# Shaping a minibinder for a YceI-like protein

The target is a YceI-like protein from Formosa sp. Hel3_A1_48, or possibly one domain of it. Its site combines a long run of strands with neighbouring helices and loops.

Target sequence: MPAFEEVKATNENVTAILNTTDGTFAALALVKGFRFKNALMEEHFNESYIESNRYPKAIFKGQLLNFDVQNLDKKHILSGRLEMHGKSTSISVETHIIKEDNTMKFNGTFDVSADDFAIEIPKIVRNKVSDTVTISFDFQLIKKGD

The 72-residue minibinder lays its first helix across the target's strands and pairs its own two strands with them.

Starting binder: SRERELEEQHERSLRELAELLGADDDTEVEVARAGRATVDPFPWVRPGDDPEAVYAVPFDPDDEAAREALAQ

All structures and binding outcomes here come from computation, and none has been measured. Each mutant is compared with the baseline, the best design so far. Residues belong to the binder unless marked as the target's.

## 1. Glu30 to Leu

Is Glu30 to Leu predicted to strengthen or weaken binding? It is predicted to strengthen it, and this mutant becomes the baseline.

In the first strand, either residue makes a backbone hydrogen bond with target Leu18 and lies against target Thr20, Met104, Leu141, Ile142 and Lys143. Leucine plausibly suits this largely nonpolar patch better than a charged group does, although the binder also shifts position.

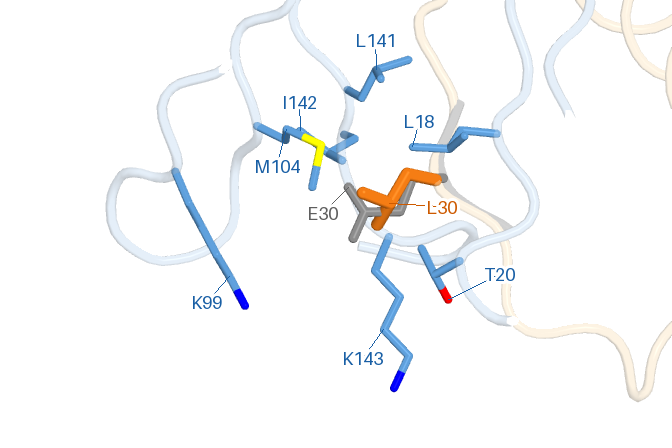
Glu30 to Leu, with the old side chain gray, the new one orange and target residues blue, including Leu18, Met104, Leu141 and Ile142. In every panel, a dashed line is a polar contact in that particular model; the text counts only contacts that most of the models share.

## 2. Leu20 to Glu and Pro43 to Ile

Is Leu20 to Glu with Pro43 to Ile likely to harm binding? Yes, the pair is predicted to be harmful and is dropped.

In the first helix, Glu20 trades leucine's backbone hydrogen bond to target Lys61 for a salt bridge. In the second strand, Ile43 touches target Phe4 and loses proline's backbone hydrogen bond to target Ser130. The binder shifts too, and neither replacement can be blamed alone.

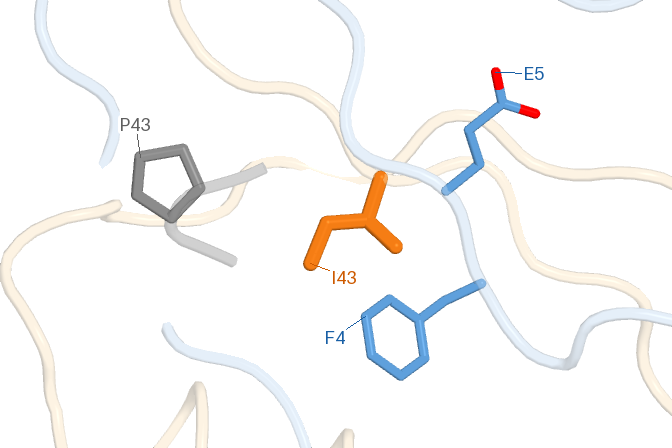
Pro43 to Ile near target Phe4 and Glu5, with the old binder overlaid on the new pose.

## 3. Pro41 to Gly and Phe59 to Leu

With Pro41 to Gly and Phe59 to Leu, is the mutant expected to bind more tightly than the baseline? Yes, predicted binding is tighter, and both replacements join Leu30 in the baseline.

Pro41, in the second strand, only rests against target Val7, whereas Gly41 forms a backbone hydrogen bond with it. Phe42 also gains a backbone bond to that valine and a contact with target Phe45. Glycine's flexibility and backbone NH may ease strand pairing. Loop position 59 has no lasting contact before or after, but its contribution cannot be separated.

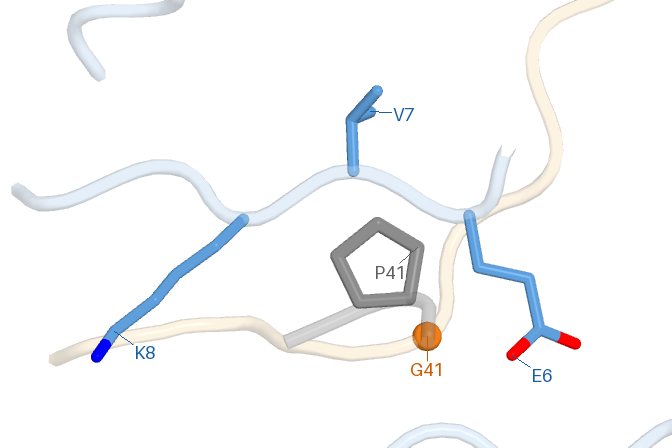
Pro41 to Gly beside target Glu6, Val7 and Lys8.

## 4. Glu28 to Pro and Thr38 to Glu

Good or bad for binding: Glu28 to Pro with Thr38 to Glu? Neither, by prediction, so the baseline stays.

Loop residue 28 keeps its backbone bonding to target Thr20. In the second strand, Glu38 loses threonine's hydrogen bond to target Thr10 but still touches target Lys8 and pairs with target Ser136. The preserved backbone bonds may explain the tolerance.

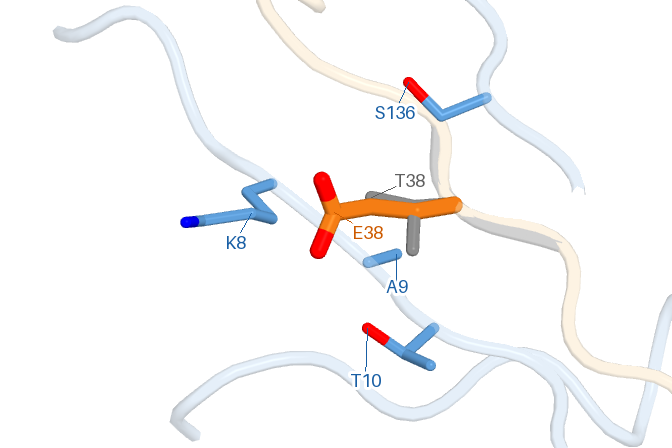
Thr38 to Glu among target Lys8, Ala9, Thr10 and Ser136.

## 5. Val39 to Ile

Does Val39 to Ile compromise recognition of the target? No, modelled recognition is essentially unaffected, and Val39 stays.

This second-strand residue still pairs with target Ala9 and touches target Phe34. The larger isoleucine also reaches target Phe45, while Ala32 loses contact with target Leu141, with no clear net gain.

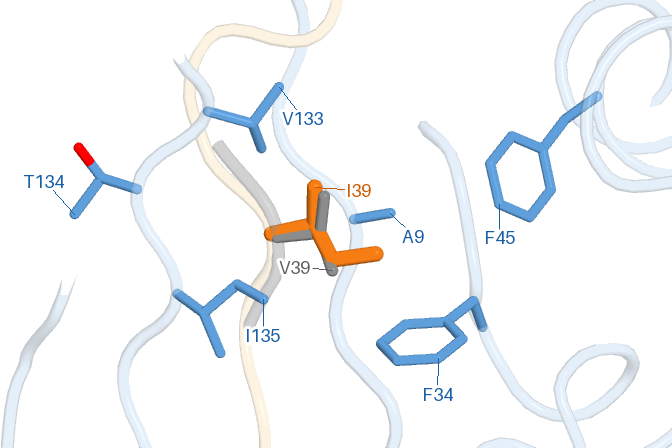
Val39 to Ile near target Ala9, Phe34 and Phe45.

## 6. Asp40 to Ser

Is Asp40 to Ser predicted to strengthen or weaken binding? Neither; predicted binding stays about the same, and the baseline stands.

Both residues touch target Lys8 and pair with the backbone of target Thr134, suggesting that this strand position does not need a negative charge. Farther along, backbone bonds from Phe42 and Trp44 give way to new contacts, including some with target Tyr49.

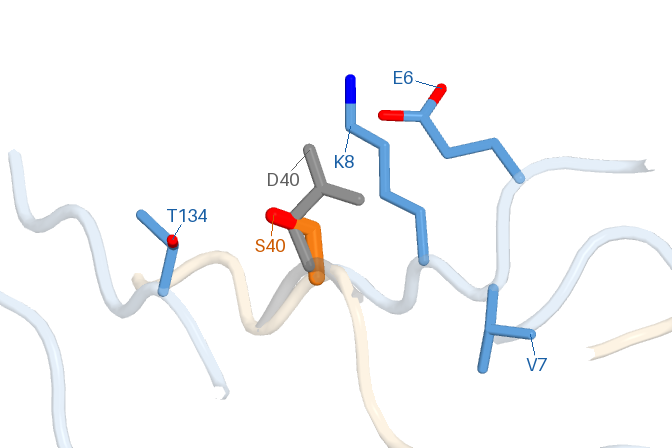
Asp40 to Ser beside target Glu6, Val7, Lys8 and Thr134.

## 7. Thr38 to Glu and Phe42 to Arg

Is Thr38 to Glu with Phe42 to Arg likely to be harmful? Yes, predicted binding is weaker, and neither is kept.

Phe42 pairs with target Val7 and nestles against target Phe45, Tyr49 and Ile119. Arginine exchanges all this for a salt bridge with target Asp111 and a hydrogen bond to target Thr134, and the binder shifts. Glu38 keeps only its backbone pairing. Since Glu38 is tolerated in mutant 4, the lost aromatic packing is the likelier cause.

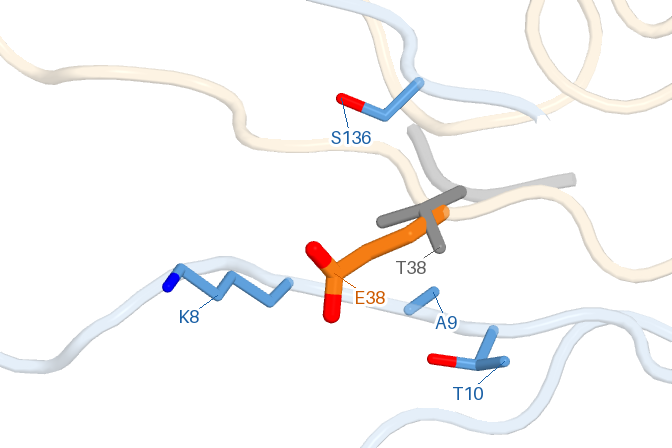
Thr38 to Glu with target Lys8, Ala9, Thr10 and Ser136.

## 8. Ala32 to Lys

Does the Ala32 to Lys mutant bind more tightly than the baseline? No; computed binding is weaker, so alanine stays.

In the first strand, Ala32 sits against target Phe139 and Leu141. Lysine keeps the pairing with target Ala16 but leaves target Leu141 and hydrogen-bonds to the backbone of target Glu12 and Val14. Gly35 loses its pairing with target Asn13 and Val14, while residues 33 and 34 pair with target Gln140. The long, charged chain seems to rearrange a turn that alanine leaves intact.

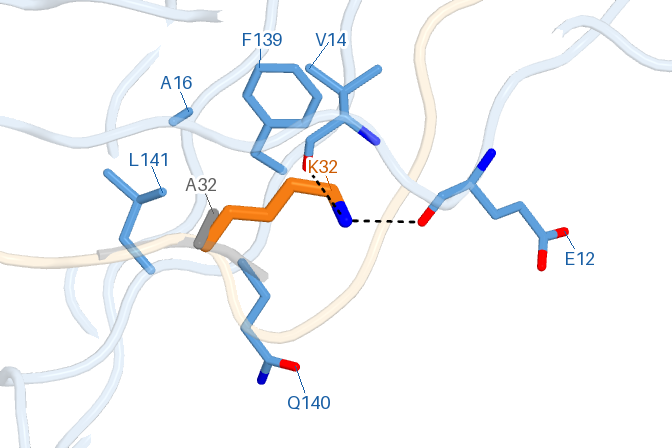
Ala32 to Lys among target Glu12, Val14, Phe139 and Leu141.

## 9. Leu59 to Ile

Good or bad for binding: Leu59 to Ile? The prediction is neutral, and Leu59 remains.

Leucine has no stable partner on the target, whereas isoleucine meets target Val112 and Ile135 as the binder shifts. Losses may offset this: Phe42 leaves target Ile119, and Pro43 loses its hydrogen bond to target Tyr49.

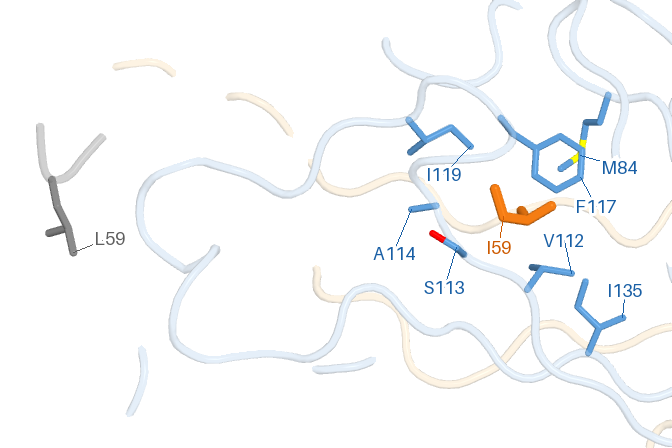
Leu59 to Ile near target Val112 and Ile135, with the old binder overlaid on the new pose.

## 10. Tyr55 to Trp and Ala65 to Gly

Do Tyr55 to Trp and Ala65 to Gly compromise recognition? No, predicted recognition is much the same, and the baseline holds.

Loop residue Tyr55 makes no lasting contact, and tryptophan only grazes target His44. Position 65, in the second helix, engages the target in neither form.

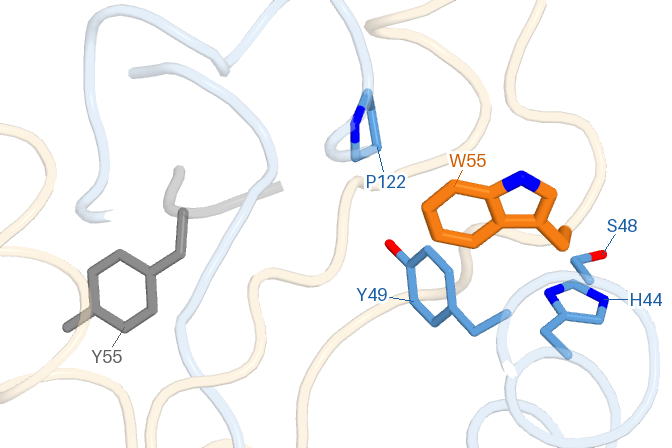
Tyr55 to Trp near target His44 and Tyr49, with the old binder overlaid on the new pose.

## 11. Leu17 to Phe and Arg33 to Ile

Are Leu17 to Phe and Arg33 to Ile predicted to strengthen or weaken binding? They are predicted to weaken it greatly and are discarded.

Leu17, in the first helix, fits against target Thr15, Ala16, Ile17, Ala26, Ala27 and Leu28. Loop residue Arg33 merely brushes target residues 13 to 15. An aromatic ring may be too bulky for leucine's place, but the mutant cannot be positioned reliably, so no new contacts confirm this.

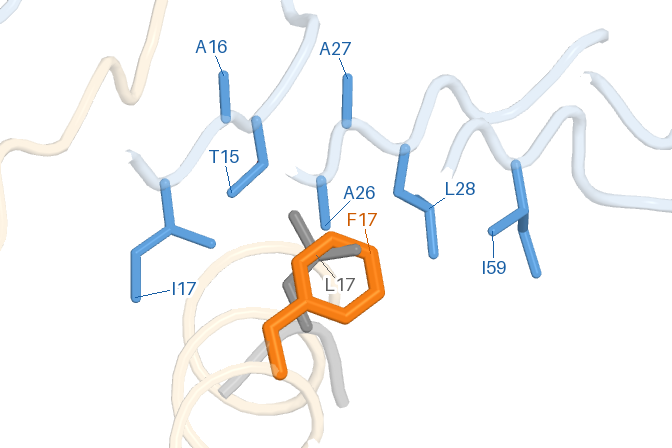
Leu17 to Phe with target Thr15, Ile17, Ala26 and Leu28.

## 12. Arg33 to Lys and Ala69 to Ile

Is Arg33 to Lys with Ala69 to Ile likely to harm binding? No, the pair is expected to be neutral, and the baseline is unchanged.

Lys33 keeps arginine's charge and its glancing contact with target residues 13 to 15. In the second helix, Ile69 reaches target Leu40 where alanine has no steady partner, without evident benefit.

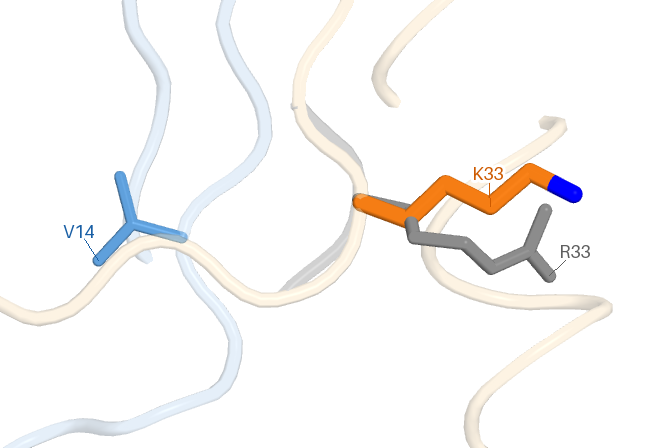
Arg33 to Lys beside target Val14.

## 13. Glu16 to Asn and Ala65 to Phe

Do Glu16 to Asn and Ala65 to Phe give tighter binding than the baseline? No, predicted binding is essentially unchanged, and neither is adopted.

In the first helix, Asn16 still touches target Leu28 but lacks glutamate's salt bridge to target Lys57. Unlike alanine, Phe65 lies against target Asn38, Ala39 and Leu40. These effects may cancel, or both may be small.

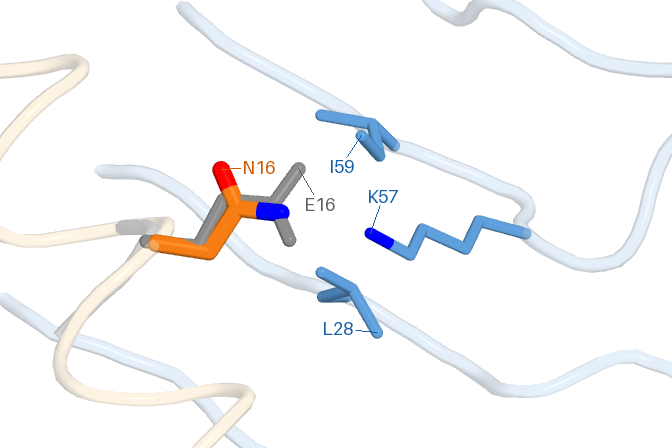
Glu16 to Asn near target Leu28, Lys57 and Ile59.

## 14. Tyr55 to Lys and Gln72 to Leu

Good or bad for binding: Tyr55 to Lys with Gln72 to Leu? Neither, as modelled, so the baseline carries on.

Neither the loop position nor the chain's last residue holds on to the target before or after, which probably explains why such different chemistry matters so little.

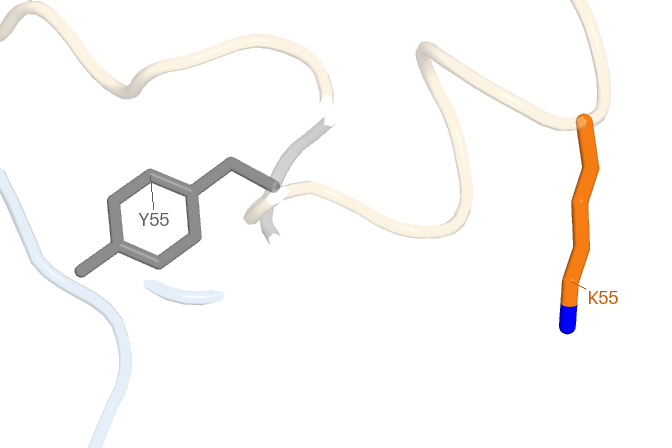
Tyr55 to Lys, with the old binder overlaid on the new pose and no target residue near enough to draw.

## 15. Leu17 to Tyr and Phe42 to Tyr

Do Leu17 to Tyr and Phe42 to Tyr compromise recognition? Yes, predicted recognition is severely compromised, and both are rejected.

No dependable bound arrangement emerges. As in mutant 11, a ring replaces the leucine seated between target Thr15, Ile17 and Leu28, again suggesting crowding. However, Tyr42 also adds a hydroxyl where phenylalanine meets target Phe45, Tyr49 and Ile119, and it may share the blame.

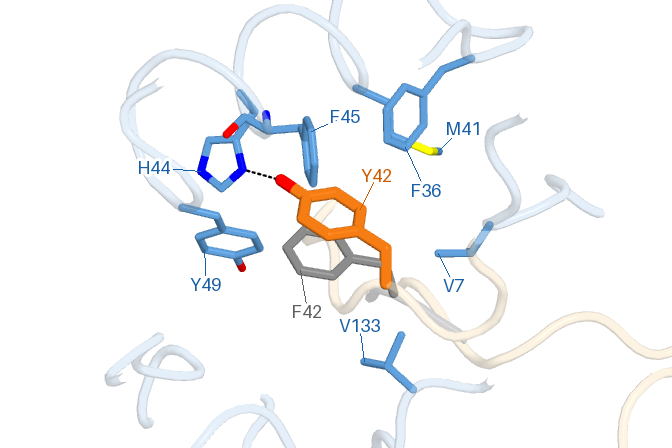
Phe42 to Tyr with target Val7, Met41, Phe45 and Tyr49.

## 16. Ala69 to Asn and Gln72 to Arg

Are Ala69 to Asn and Gln72 to Arg expected to strengthen or weaken binding? Neither; predicted binding is about the same, and the baseline stays.

Both positions lie near the chain's end and lack persistent contacts in either form. The binder shifts, with Arg46 gaining a salt bridge to target Glu5 and Phe42 leaving target Ile119.

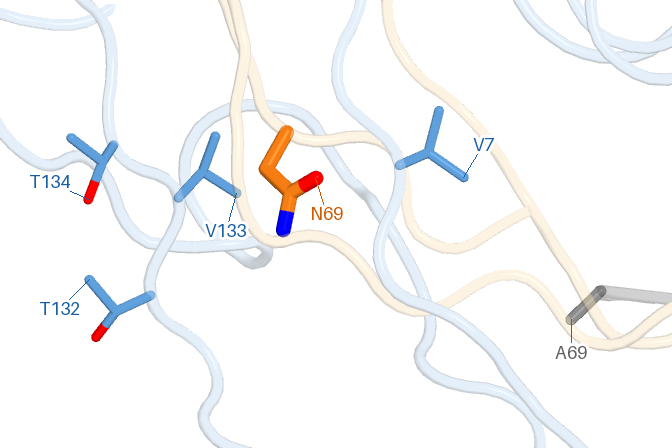
Ala69 to Asn near target Val7 and Val133, with the old binder overlaid on the new pose.

## 17. Arg2 to Met

Is Arg2 to Met likely to harm binding? No, it is predicted to be neutral, and Arg2 remains.

At the start of the first helix, Arg2 lies near the like-charged target Arg35. Methionine removes that charge and makes no stable contact, so the repulsion appears to cost little.

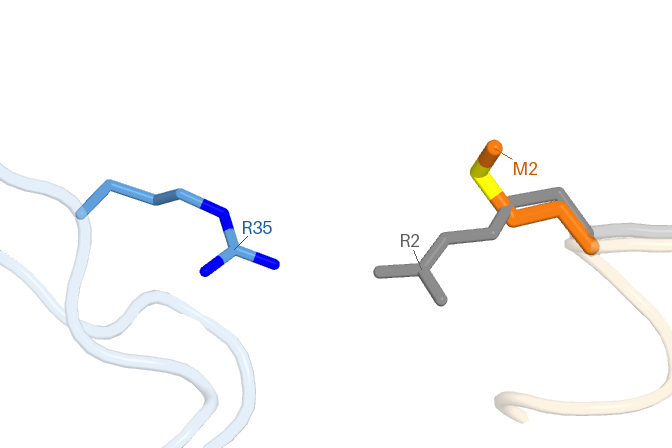
Arg2 to Met near target Arg35.

## 18. Tyr55 to Phe

Does the Tyr55 to Phe mutant bind more tightly than the baseline? No, computed binding hardly changes, and tyrosine is retained.

Neither ring settles against the target, so the hydroxyl at this loop position seems dispensable for binding.

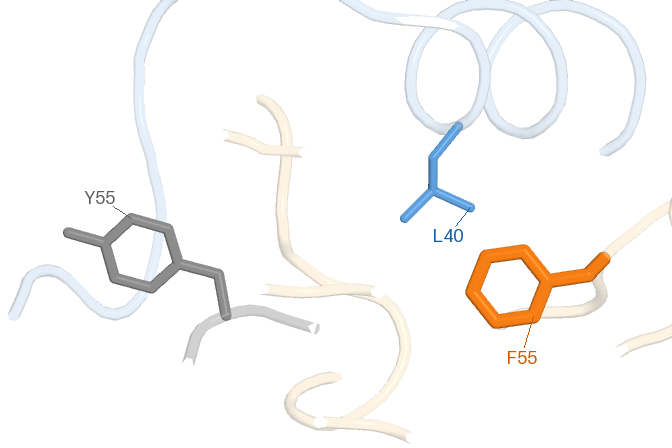
Tyr55 to Phe near target Leu40, with the old binder overlaid on the new pose.

## 19. Leu20 to Ile and Arg36 to Trp

Good or bad for binding: Leu20 to Ile with Arg36 to Trp? Bad, by prediction, and the baseline stands.

Ile20 preserves leucine's contacts with target Lys61. In the second strand, Trp36 keeps the backbone pairing with target Asp138 and spreads over target Glu12, Asp138 and Gln140. It loses arginine's contact with target Thr10 and its salt bridge to target Glu12. This acidic patch plausibly prefers a positive charge, though a β-branched residue in the helix could also contribute.

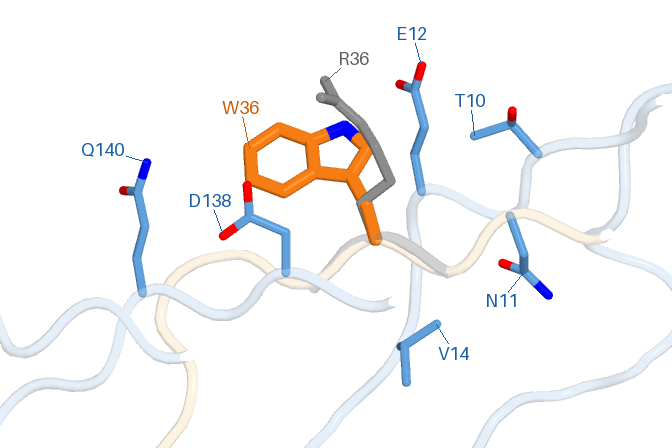
Arg36 to Trp among target Thr10, Glu12, Asp138 and Gln140.

## The resulting design

The best design is mutant 3, which carries Glu30 to Leu, Pro41 to Gly and Phe59 to Leu. It is predicted to bind better than the starting binder, and its interface is modelled with confidence.

Final binder: SRERELEEQHERSLRELAELLGADDDTEVLVARAGRATVDGFPWVRPGDDPEAVYAVPLDPDDEAAREALAQ

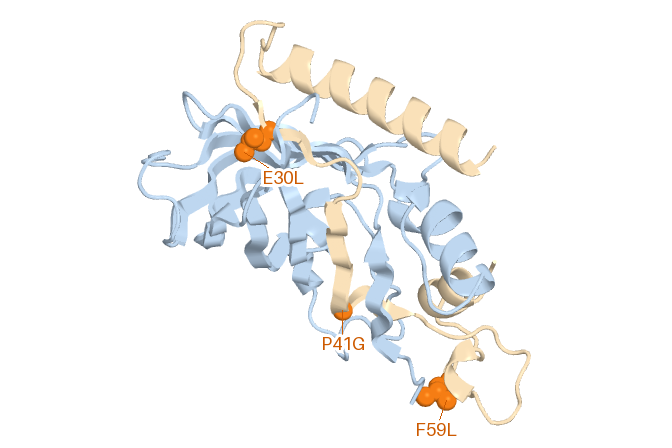
The final complex, with the target pale blue, the binder pale orange and side chains that differ from the start as orange spheres.

## What this target wants

The predictions favor a binder that pairs its strands with the target's and covers the nonpolar patches beside them. Leucine is preferred to glutamate at 30, the only gain traced to a single replacement. Small alanine suits 32, and glycine at 41 appears to help backbone pairing. Paired replacements point, less directly, to phenylalanine at 42 against target Phe45 and Tyr49, arginine at 36 beside target Glu12, and leucine at 17 to seat the first helix. Leucine is also the safer choice at 20, since both mutants that change it fare worse.

The predictions argue against lysine at 32 and, with less certainty about the cause, against aromatic rings at 17, arginine at 42 and tryptophan at 36. Positions 28, 39 and 40 tolerate the replacements tried, all of which preserve their backbone bonds. Extra contacts from the later loop and second helix bring no clear predicted gain, so the priorities are intact strand pairing and a snug first helix.